The target is a Nocardia toxin of the PemK/MazF family, part of a type II toxin-antitoxin system, and the binder is an 87-residue minibinder. Every structure and binding outcome here is a computer prediction, not a measurement.

Target sequence: MNEPTSQGEIWLVHTIAGRQFTVVVVDSTHMVRRRPAVLCARVLAAREVPSSLALLTVPLGDNQVVGVHEVSAFTRCSFLEHKGRLSDAELEQLNVCLRARFEL

Starting binder sequence: SSPNMQELIEFVKNLVEPMEPEVRETFLRQLAEFIEDHKETLDEKILEEFGKRVLKNFGGVGGITEEQAKKLVELVKKAVEELKEEQ

The predicted pose of the binder on its target:
């Protein structure tokens, strides 16, 4: 219930350092359900992303982007609050960015 | 040498040994972030909240136990205090 189950979900996460982030689950839905730590990209203000890396971002509106340039893992228990999920179009863009980042 | 930091390092090595690789990497990174973020301003409230987050995020079946989390907090406190004295 209070864990991610699929790619593209948007969550608030909390680290042991006391930091909170809004993140998007980038692991494939298959891997999300099986991994003890889930790969995520942060939601950032567009101005926080260097223009040279703008091709590795997914626009979300309200001057926010998913920064696929900065992916990190979070344990399943780090996920505090489900905030929503990417639209189908945004999810397609996410996967384009992931392919570009990892040369797939 | 830094005996309290050495004790923390040894404890952490044993603590993370049974973890899956990606969980271990996540824990170590976040622990380092905690120390860096609070090395100048560490107090008992911050340490208490840290311990709670460790149990929440890394506890449960096969995870960090309450006793291990208490020991971790104790060792982090001692190591951070040692670092401040060395500066």
């Amino acid at each position: 219930m209070n864990e991610p189950t699929s790619q593209g979900e948007i969550w608030l996460v909390h680290t042991i350092a006391g930091r909170q982030f809004t993140v998007v689950v980038v692991d494939s839905t298959h891997m999300v359900r099986r991994r003890p730590a889930v790969l995520c990209a942060r939601v950032l203000a567009a101005r926080e992303v260097p223009s040279s890396l703008a091709l590795l971002t997914v626009p979300l509106g309200d001057n926010q982007v998913v920064g696929v340039h900065e992916v990190s893992a979070f344990t399943r228990c780090s996920f505090l609050e489900h905030k929503g999920r990417l639209s189908d179009a945004e999810l397609e863009q996410l996967n384009v960015c992931l392919r570009a980042r990892f040369e797939l | 040498s830094s005996p309290n930091m050495q004790e923390l390092i040894e404890f952490v090595k044993n603590l993370v040994e049974p973890m899956e690789p990606e969980v271990r990497e996540t824990f170590l990174r976040q622990l380092a972030e905690f120390i860096e973020d609070h090395k100048e301003t560490l107090d008992e409230k911050i340490l208490e909240e840290f311990g709670k987050r460790v149990l929440k995020n890394f506890g449960g079946v096969g995870g960090i136990t309450e006793e291990q989390a208490k020991k971790l907090v104790e060792l982090v406190k001692k190591a951070v205090e040692e670092l401040k004295e060395e500066q």

The site on the target includes the stretch from His14 to Arg19, where Ile16 and Ala17 form a loop between strands. It also takes in the region around Pro36 and the segment from Ser72 to Ser78, which runs from a strand into a helix. The binder meets it mainly with its second and third helices. Each variant carries one mutation and is compared with the reference, the best design up to that point.

The first variant changes binder arginine 53 to glutamate. Arg53, in the third helix, lies against target His14, Ile16 and Gly18 and hydrogen-bonds to the backbone of Thr15 and Ile16. Does this variant gain or lose predicted affinity compared with the reference?

Result: It is predicted to lose a great deal, and the complex can no longer be modelled reliably. Arginine probably donates its hydrogen bonds to backbone carbonyl oxygens, which a negatively charged carboxylate would repel.

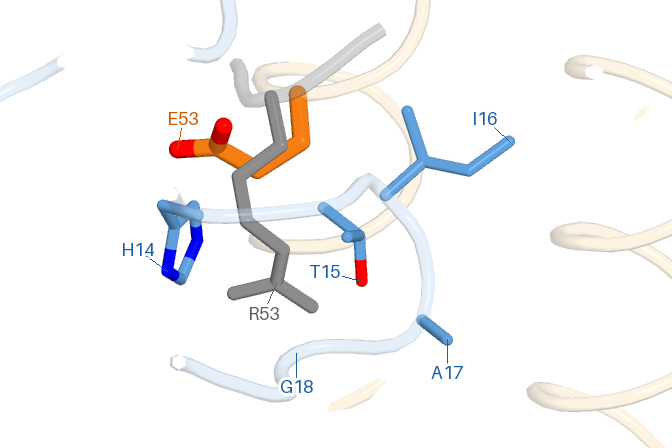
Binder arginine 53 to glutamate beside target His14 to Gly18, with the old side chain gray, the new one orange and the target's residues blue. These views use one predicted model apiece and draw its polar contacts as dashes; the discussion ignores those that don't recur across predictions.

The next variant changes binder arginine 53 to phenylalanine, putting an aromatic ring in place of the side chain that bonds to target Thr15 and Ile16. Is this expected to enhance binding?

Result: No, predicted binding falls sharply, and no dependable binding mode emerges. The ring offers nonpolar surface but no hydrogen-bond donor, which suggests that bulk alone does not satisfy this part of the target.

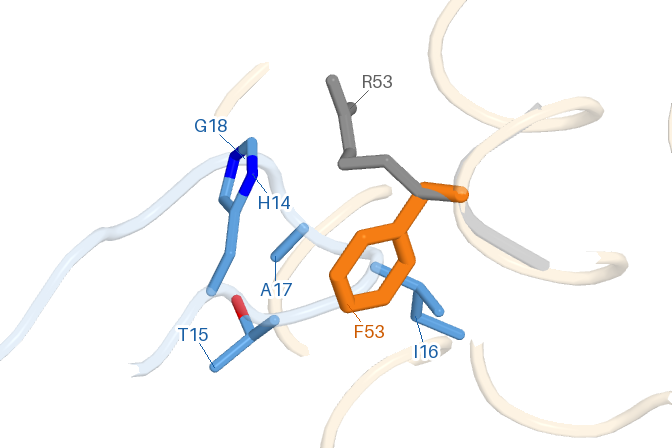
Binder arginine 53 to phenylalanine, overlaid on the earlier design's pose, with target His14 to Gly18.

In the binder's second helix, Gln30 rests against target Thr15 and Ile16 and hydrogen-bonds to the Ile16 backbone. Would changing glutamine 30 to valine be expected to raise or lower binding?

Result: It is predicted to lower it by a wide margin, and the binder's placement becomes uncertain. Short, branched and nonpolar, valine presumably lacks both the reach and the polar tip needed to engage the target's backbone.

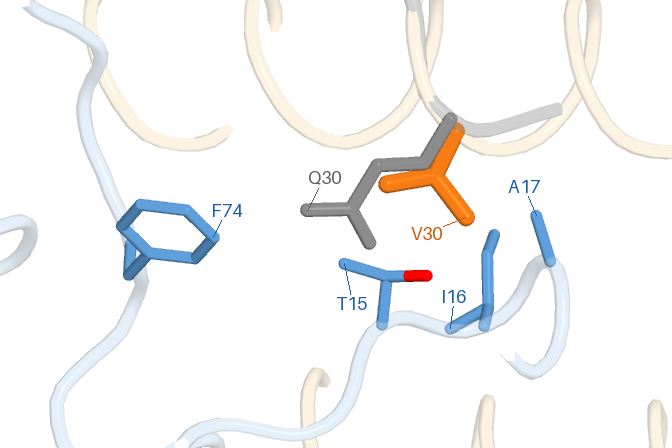
Binder glutamine 30 to valine, overlaid on the earlier design's pose, with target Thr15, Ile16, Ala17 and Phe74.

Lys13 sits in the binder's first helix and has no consistent contact with the target. Would you expect changing lysine 13 to glutamate to destabilise the complex?

Result: No, the complex is predicted to be stabilised, and this variant becomes the reference. Glu13 also stays clear of the target, so contacts do not explain the gain. An effect on the binder's overall charge or fold is possible.

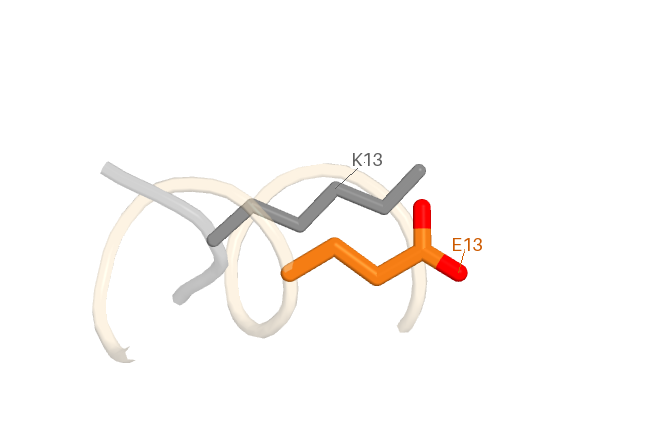
Binder lysine 13 to glutamate, with no target residue near enough to draw.

Leu31, in the binder's second helix, only grazes target Ile16. Would changing leucine 31 to glutamine be expected to compromise the binder's hold?

Result: Yes, the predicted hold weakens severely, and no trustworthy arrangement of the two proteins is found. So light a contact hardly accounts for this. Leucine may instead support the binder's own hydrophobic packing, where a polar amide would be costly.

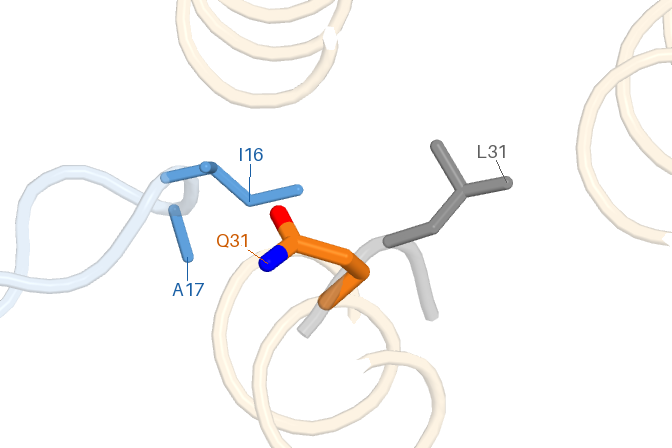
Binder leucine 31 to glutamine, overlaid on the earlier design's pose, with target Ile16 and Ala17.

Asn57, in the binder's third helix, hydrogen-bonds to the backbone of target His14 and both touches and bonds to Ser78. Its own backbone bonds to target Thr75. Does changing asparagine 57 to threonine improve complementarity?

Result: No, predicted binding worsens. Thr57 keeps the bond to Thr75 and touches Ile16, but loses His14 and Ser78. Binder Lys56 also loses its bond to the backbone of target Cys77. A short hydroxyl side chain apparently cannot span the gap that the amide bridges.

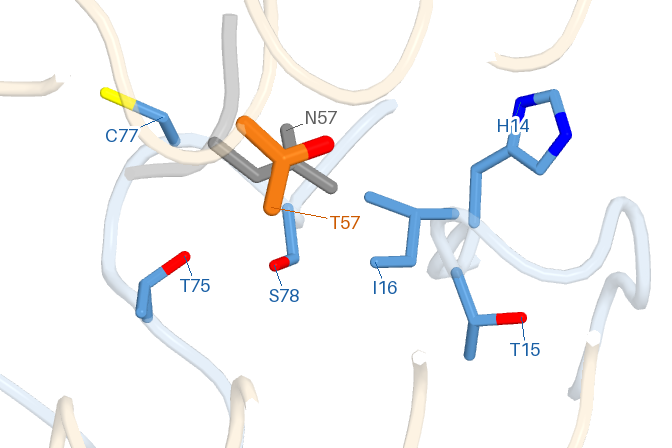
Binder asparagine 57 to threonine, with target His14, Thr15, Ile16, Thr75, Cys77 and Ser78.

Another variant changes binder arginine 53 to asparagine, placing a short, neutral amide where arginine bonds to the backbone of target Thr15 and Ile16. Is predicted affinity gained or lost?

Result: The prediction is a loss. Asn53 still touches His14 and Ile16, but gives up Gly18 and the hydrogen bonds. Binder Phe27 also parts from target Ile16, and binder Glu33 loses its packing and salt bridge with target Arg19. Asparagine can donate hydrogen bonds, but seems too short to do so from here.

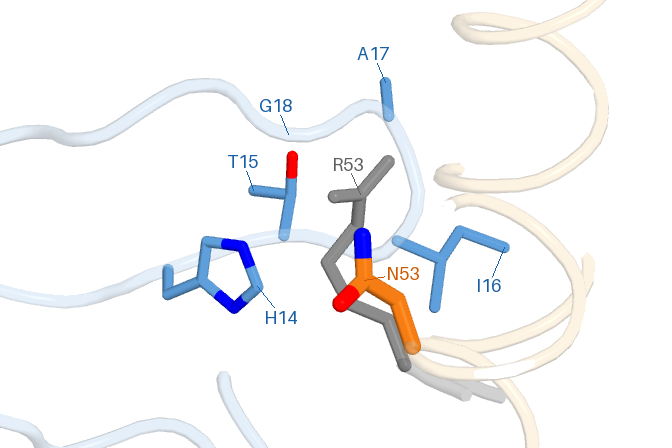
Binder arginine 53 to asparagine, with target His14 to Gly18.

Now take binder leucine 31 to methionine, which puts a flexible, unbranched side chain at the position that brushes target Ile16. Does this variant enhance modelled binding?

Result: No, predicted binding is essentially unaltered, and the reference keeps leucine. Met31 makes fuller contact with Ile16, to no evident benefit. Set beside the glutamine variant, this suggests that what matters is keeping the position hydrophobic.

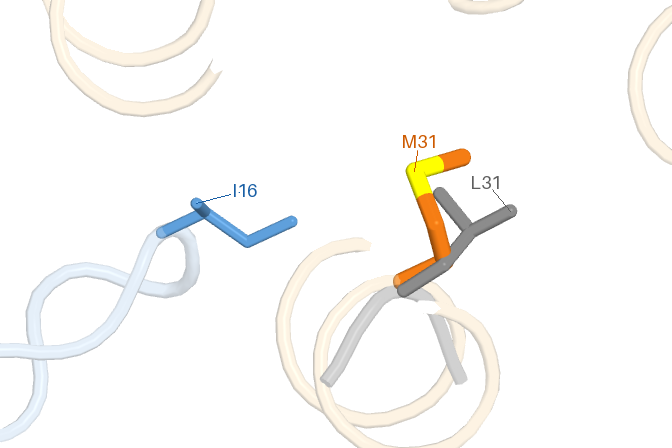
Binder leucine 31 to methionine, with target Ile16.

Phe58, in the binder's third helix, lies against both Ile16 and Thr75 of the target. Relative to the reference, would changing phenylalanine 58 to threonine be expected to raise or lower binding?

Result: Lower it, the model predicts. Thr58 just skims Ile16 and no longer reaches Thr75. Binder Val54 also loses target Ile16, and binder Glu22 loses target Pro36. The large ring probably fills a space between two target segments that threonine leaves open.

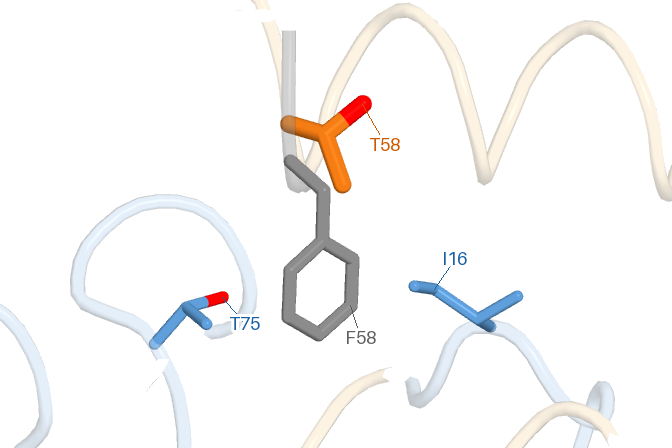
Binder phenylalanine 58 to threonine, with target Ile16 and Thr75.

Farther along the binder's third helix, Gly60 makes no lasting contact with the target. Would you expect changing glycine 60 to glutamate to destabilise the complex?

Result: No, the complex is predicted to be more stable, and Glu60 joins Glu13 in the new reference. Glu60 makes no regular target contact, but neighbouring Val61 now settles against target Pro36 and Thr75, while binder Glu33 loses its packing and salt bridge with target Arg19. Glutamate favors helices more than glycine does, so it may steady this turn and help position Val61.

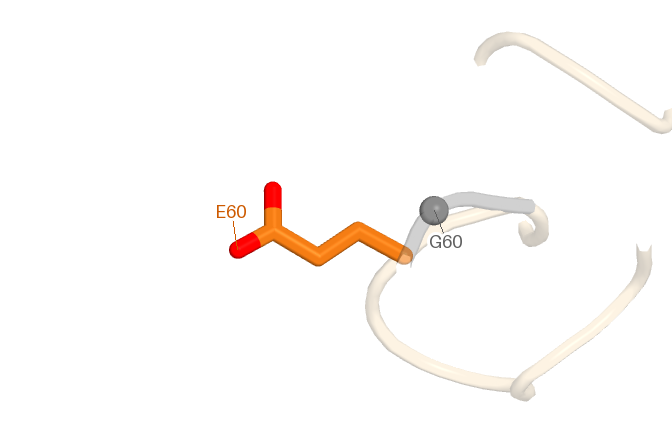
Binder glycine 60 to glutamate, with no target residue near enough to draw.

Consider binder arginine 53 to glutamine, an amide one carbon longer than asparagine. In the reference, arginine still contacts target His14, Ile16 and Gly18 and bonds to the Thr15 and Ile16 backbone. Would this mutation compromise the predicted hold?

Result: Unlikely; the modelled hold stays about the same, and arginine is retained. Gln53 lacks the backbone bonds and the Gly18 contact, but touches His14 and Ile16 and forms a hydrogen bond to His14. Positive charge thus appears dispensable. The substitutions here together point to a need for a hydrogen-bond donor long enough to find a partner.

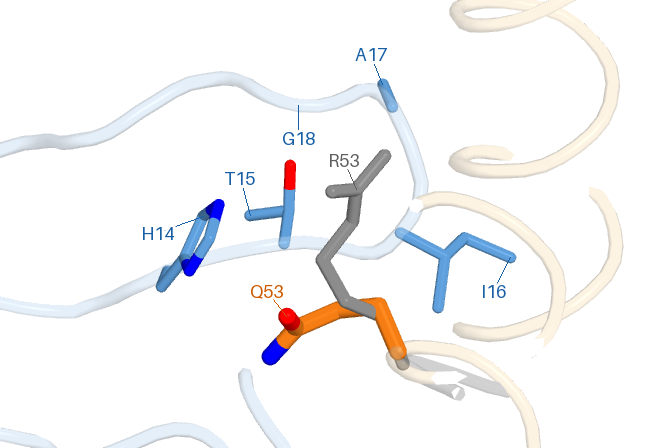
Binder arginine 53 to glutamine, with target His14 to Gly18.

Changing binder glutamine 30 to glutamate puts a negative charge on the side chain that touches target Thr15 and Ile16 and bonds to the Ile16 backbone. Does this improve complementarity?

Result: Yes, predicted binding improves, and the variant becomes the reference, carrying Glu13, Glu30 and Glu60. Glu30 keeps all of glutamine's contacts. Binder Glu33 regains its packing and salt bridge with target Arg19, and binder Asn57 now touches target Ile16. Glutamate has the reach that valine lacks, and may accept a hydrogen bond from a backbone NH more strongly than glutamine does.

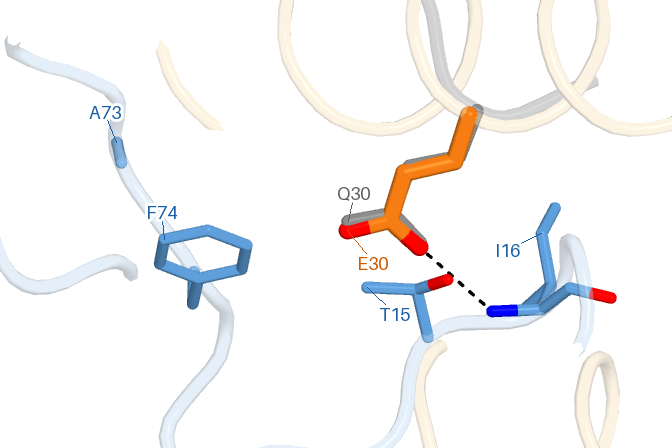
Binder glutamine 30 to glutamate, with target Thr15, Ile16, Ala73 and Phe74.

Phe27, in the binder's second helix, presses against target Ile16. Changing phenylalanine 27 to tyrosine adds a hydroxyl to its ring. Does this variant gain or lose computed affinity?

Result: It is predicted to lose heavily. Tyr27 has no persistent target contact, binder Val54 leaves Ile16, and binder Lys56 and Asn57 lose their bonds to the backbone of target Cys77 and His14, respectively. Lys56 now rests against Cys77, and binder Glu30 gains bonds to target Thr15 and the Ala17 backbone, but these do not compensate. The hydroxyl probably fits poorly in the nonpolar cluster around Ile16 and shifts the interface.

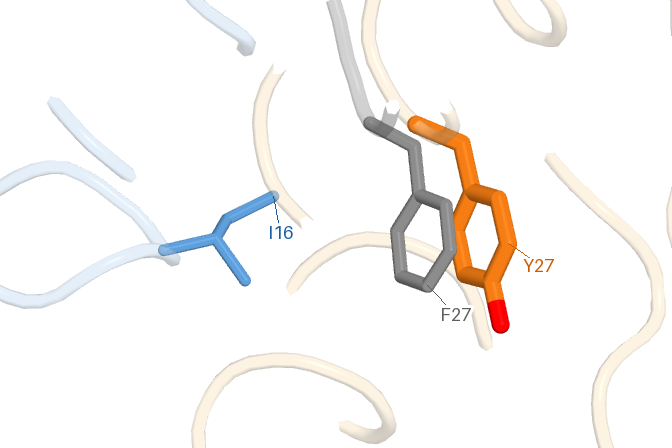
Binder phenylalanine 27 to tyrosine, with target Ile16.

Changing binder leucine 31 to isoleucine keeps the size of the side chain that grazes target Ile16 but moves its branch point. Is this expected to enhance binding?

Result: No, predicted binding is about the same, and leucine stays. Like methionine, Ile31 makes fuller contact with Ile16. The position seems to care more about nonpolar character than exact shape.

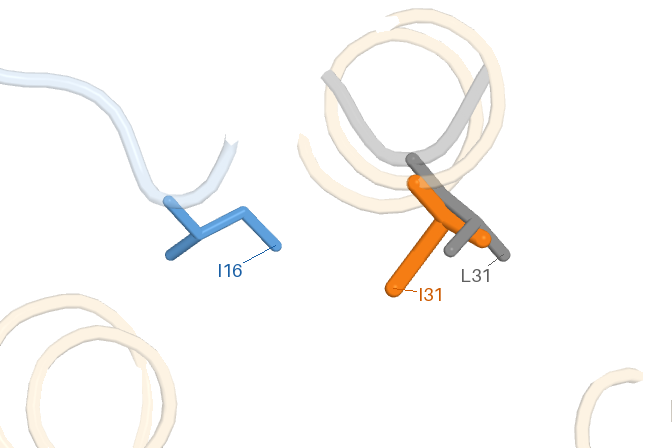
Binder leucine 31 to isoleucine, with target Ile16.

Thr26, in the binder's second helix, lightly touches target Ala37, Ala73, Phe74 and Thr75. Would changing threonine 26 to valine be expected to raise or lower binding?

Result: Neither; it is predicted to leave binding much as it is, so threonine remains. Val26 nestles against Ala73. The two side chains have similar shapes, and the hydroxyl apparently contributes little.

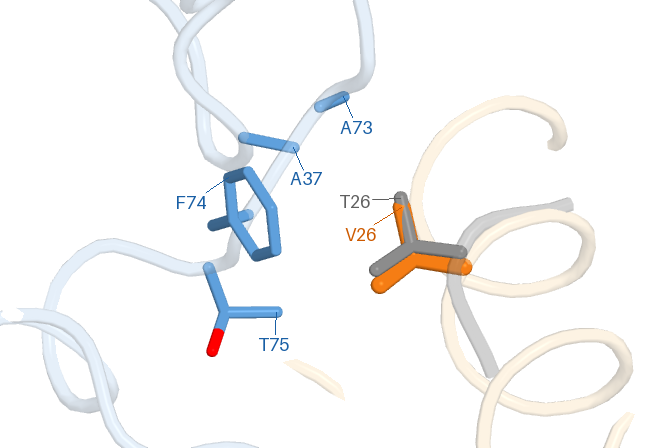
Binder threonine 26 to valine, with target Ala37, Ala73, Phe74 and Thr75.

Binder Asn57 now touches target Ile16 and Ser78 and hydrogen-bonds to His14, Thr75 and Ser78. Would you expect changing asparagine 57 to serine to destabilise the complex?

Result: Yes, the complex is predicted to be destabilised, and asparagine is kept. Ser57 preserves the bonds to Thr75 and Ser78, but loses the packing and the bond to the His14 backbone. Threonine loses that same bond, which suggests it is an important part of asparagine's contribution.

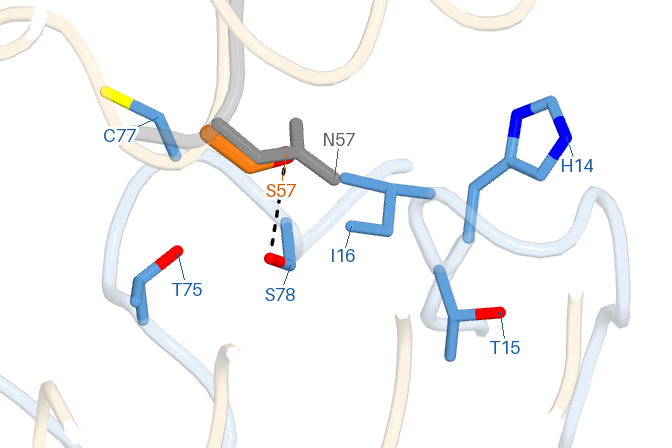
Binder asparagine 57 to serine, with target His14, Thr15, Ile16, Thr75, Cys77 and Ser78.

The best design overall combines lysine 13 to glutamate, glycine 60 to glutamate and glutamine 30 to glutamate. It is predicted to bind far better than the starting design, and its interface is modelled with confidence.

Final binder sequence: SSPNMQELIEFVENLVEPMEPEVRETFLRELAEFIEDHKETLDEKILEEFGKRVLKNFGEVGGITEEQAKKLVELVKKAVEELKEEQ

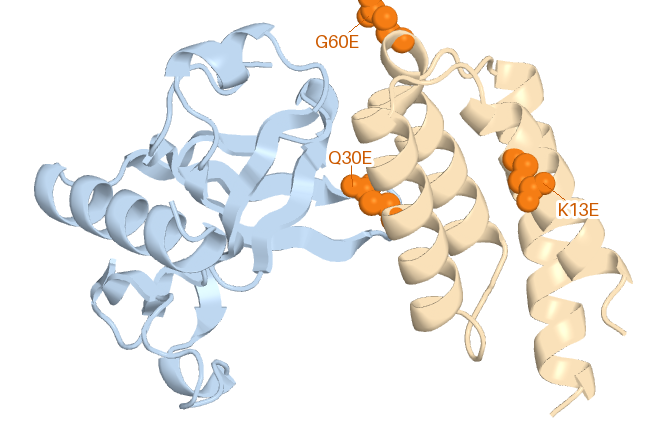
The whole final complex, with the target pale blue, the binder pale orange and the side chains that differ from the start as orange spheres.

For this target, the predictions favor a nonpolar cradle around Ile16, built from binder Phe27, Phe50, Val54 and Phe58 and backed by a hydrophobic residue at position 31. Around it they favor polar side chains that reach the target's His14 to Ile16 stretch: glutamate at 30, a long donor such as arginine or glutamine at 53, and asparagine at 57.

At the edges of the modelled interface, binder Glu33 and Asp37 pair with target Arg19, binder Glu22 pairs with target Arg35, and binder Val61 rests on target Pro36 and Thr75, though none of these binder residues is tested by mutation. Glutamates at binder positions 13 and 60 appear to help indirectly.

The predictions argue against a hydroxyl on the ring at binder position 27, valine at 30, a polar amide at 31, an acidic, aromatic or short side chain at 53, and small hydroxyl residues at 57 or 58.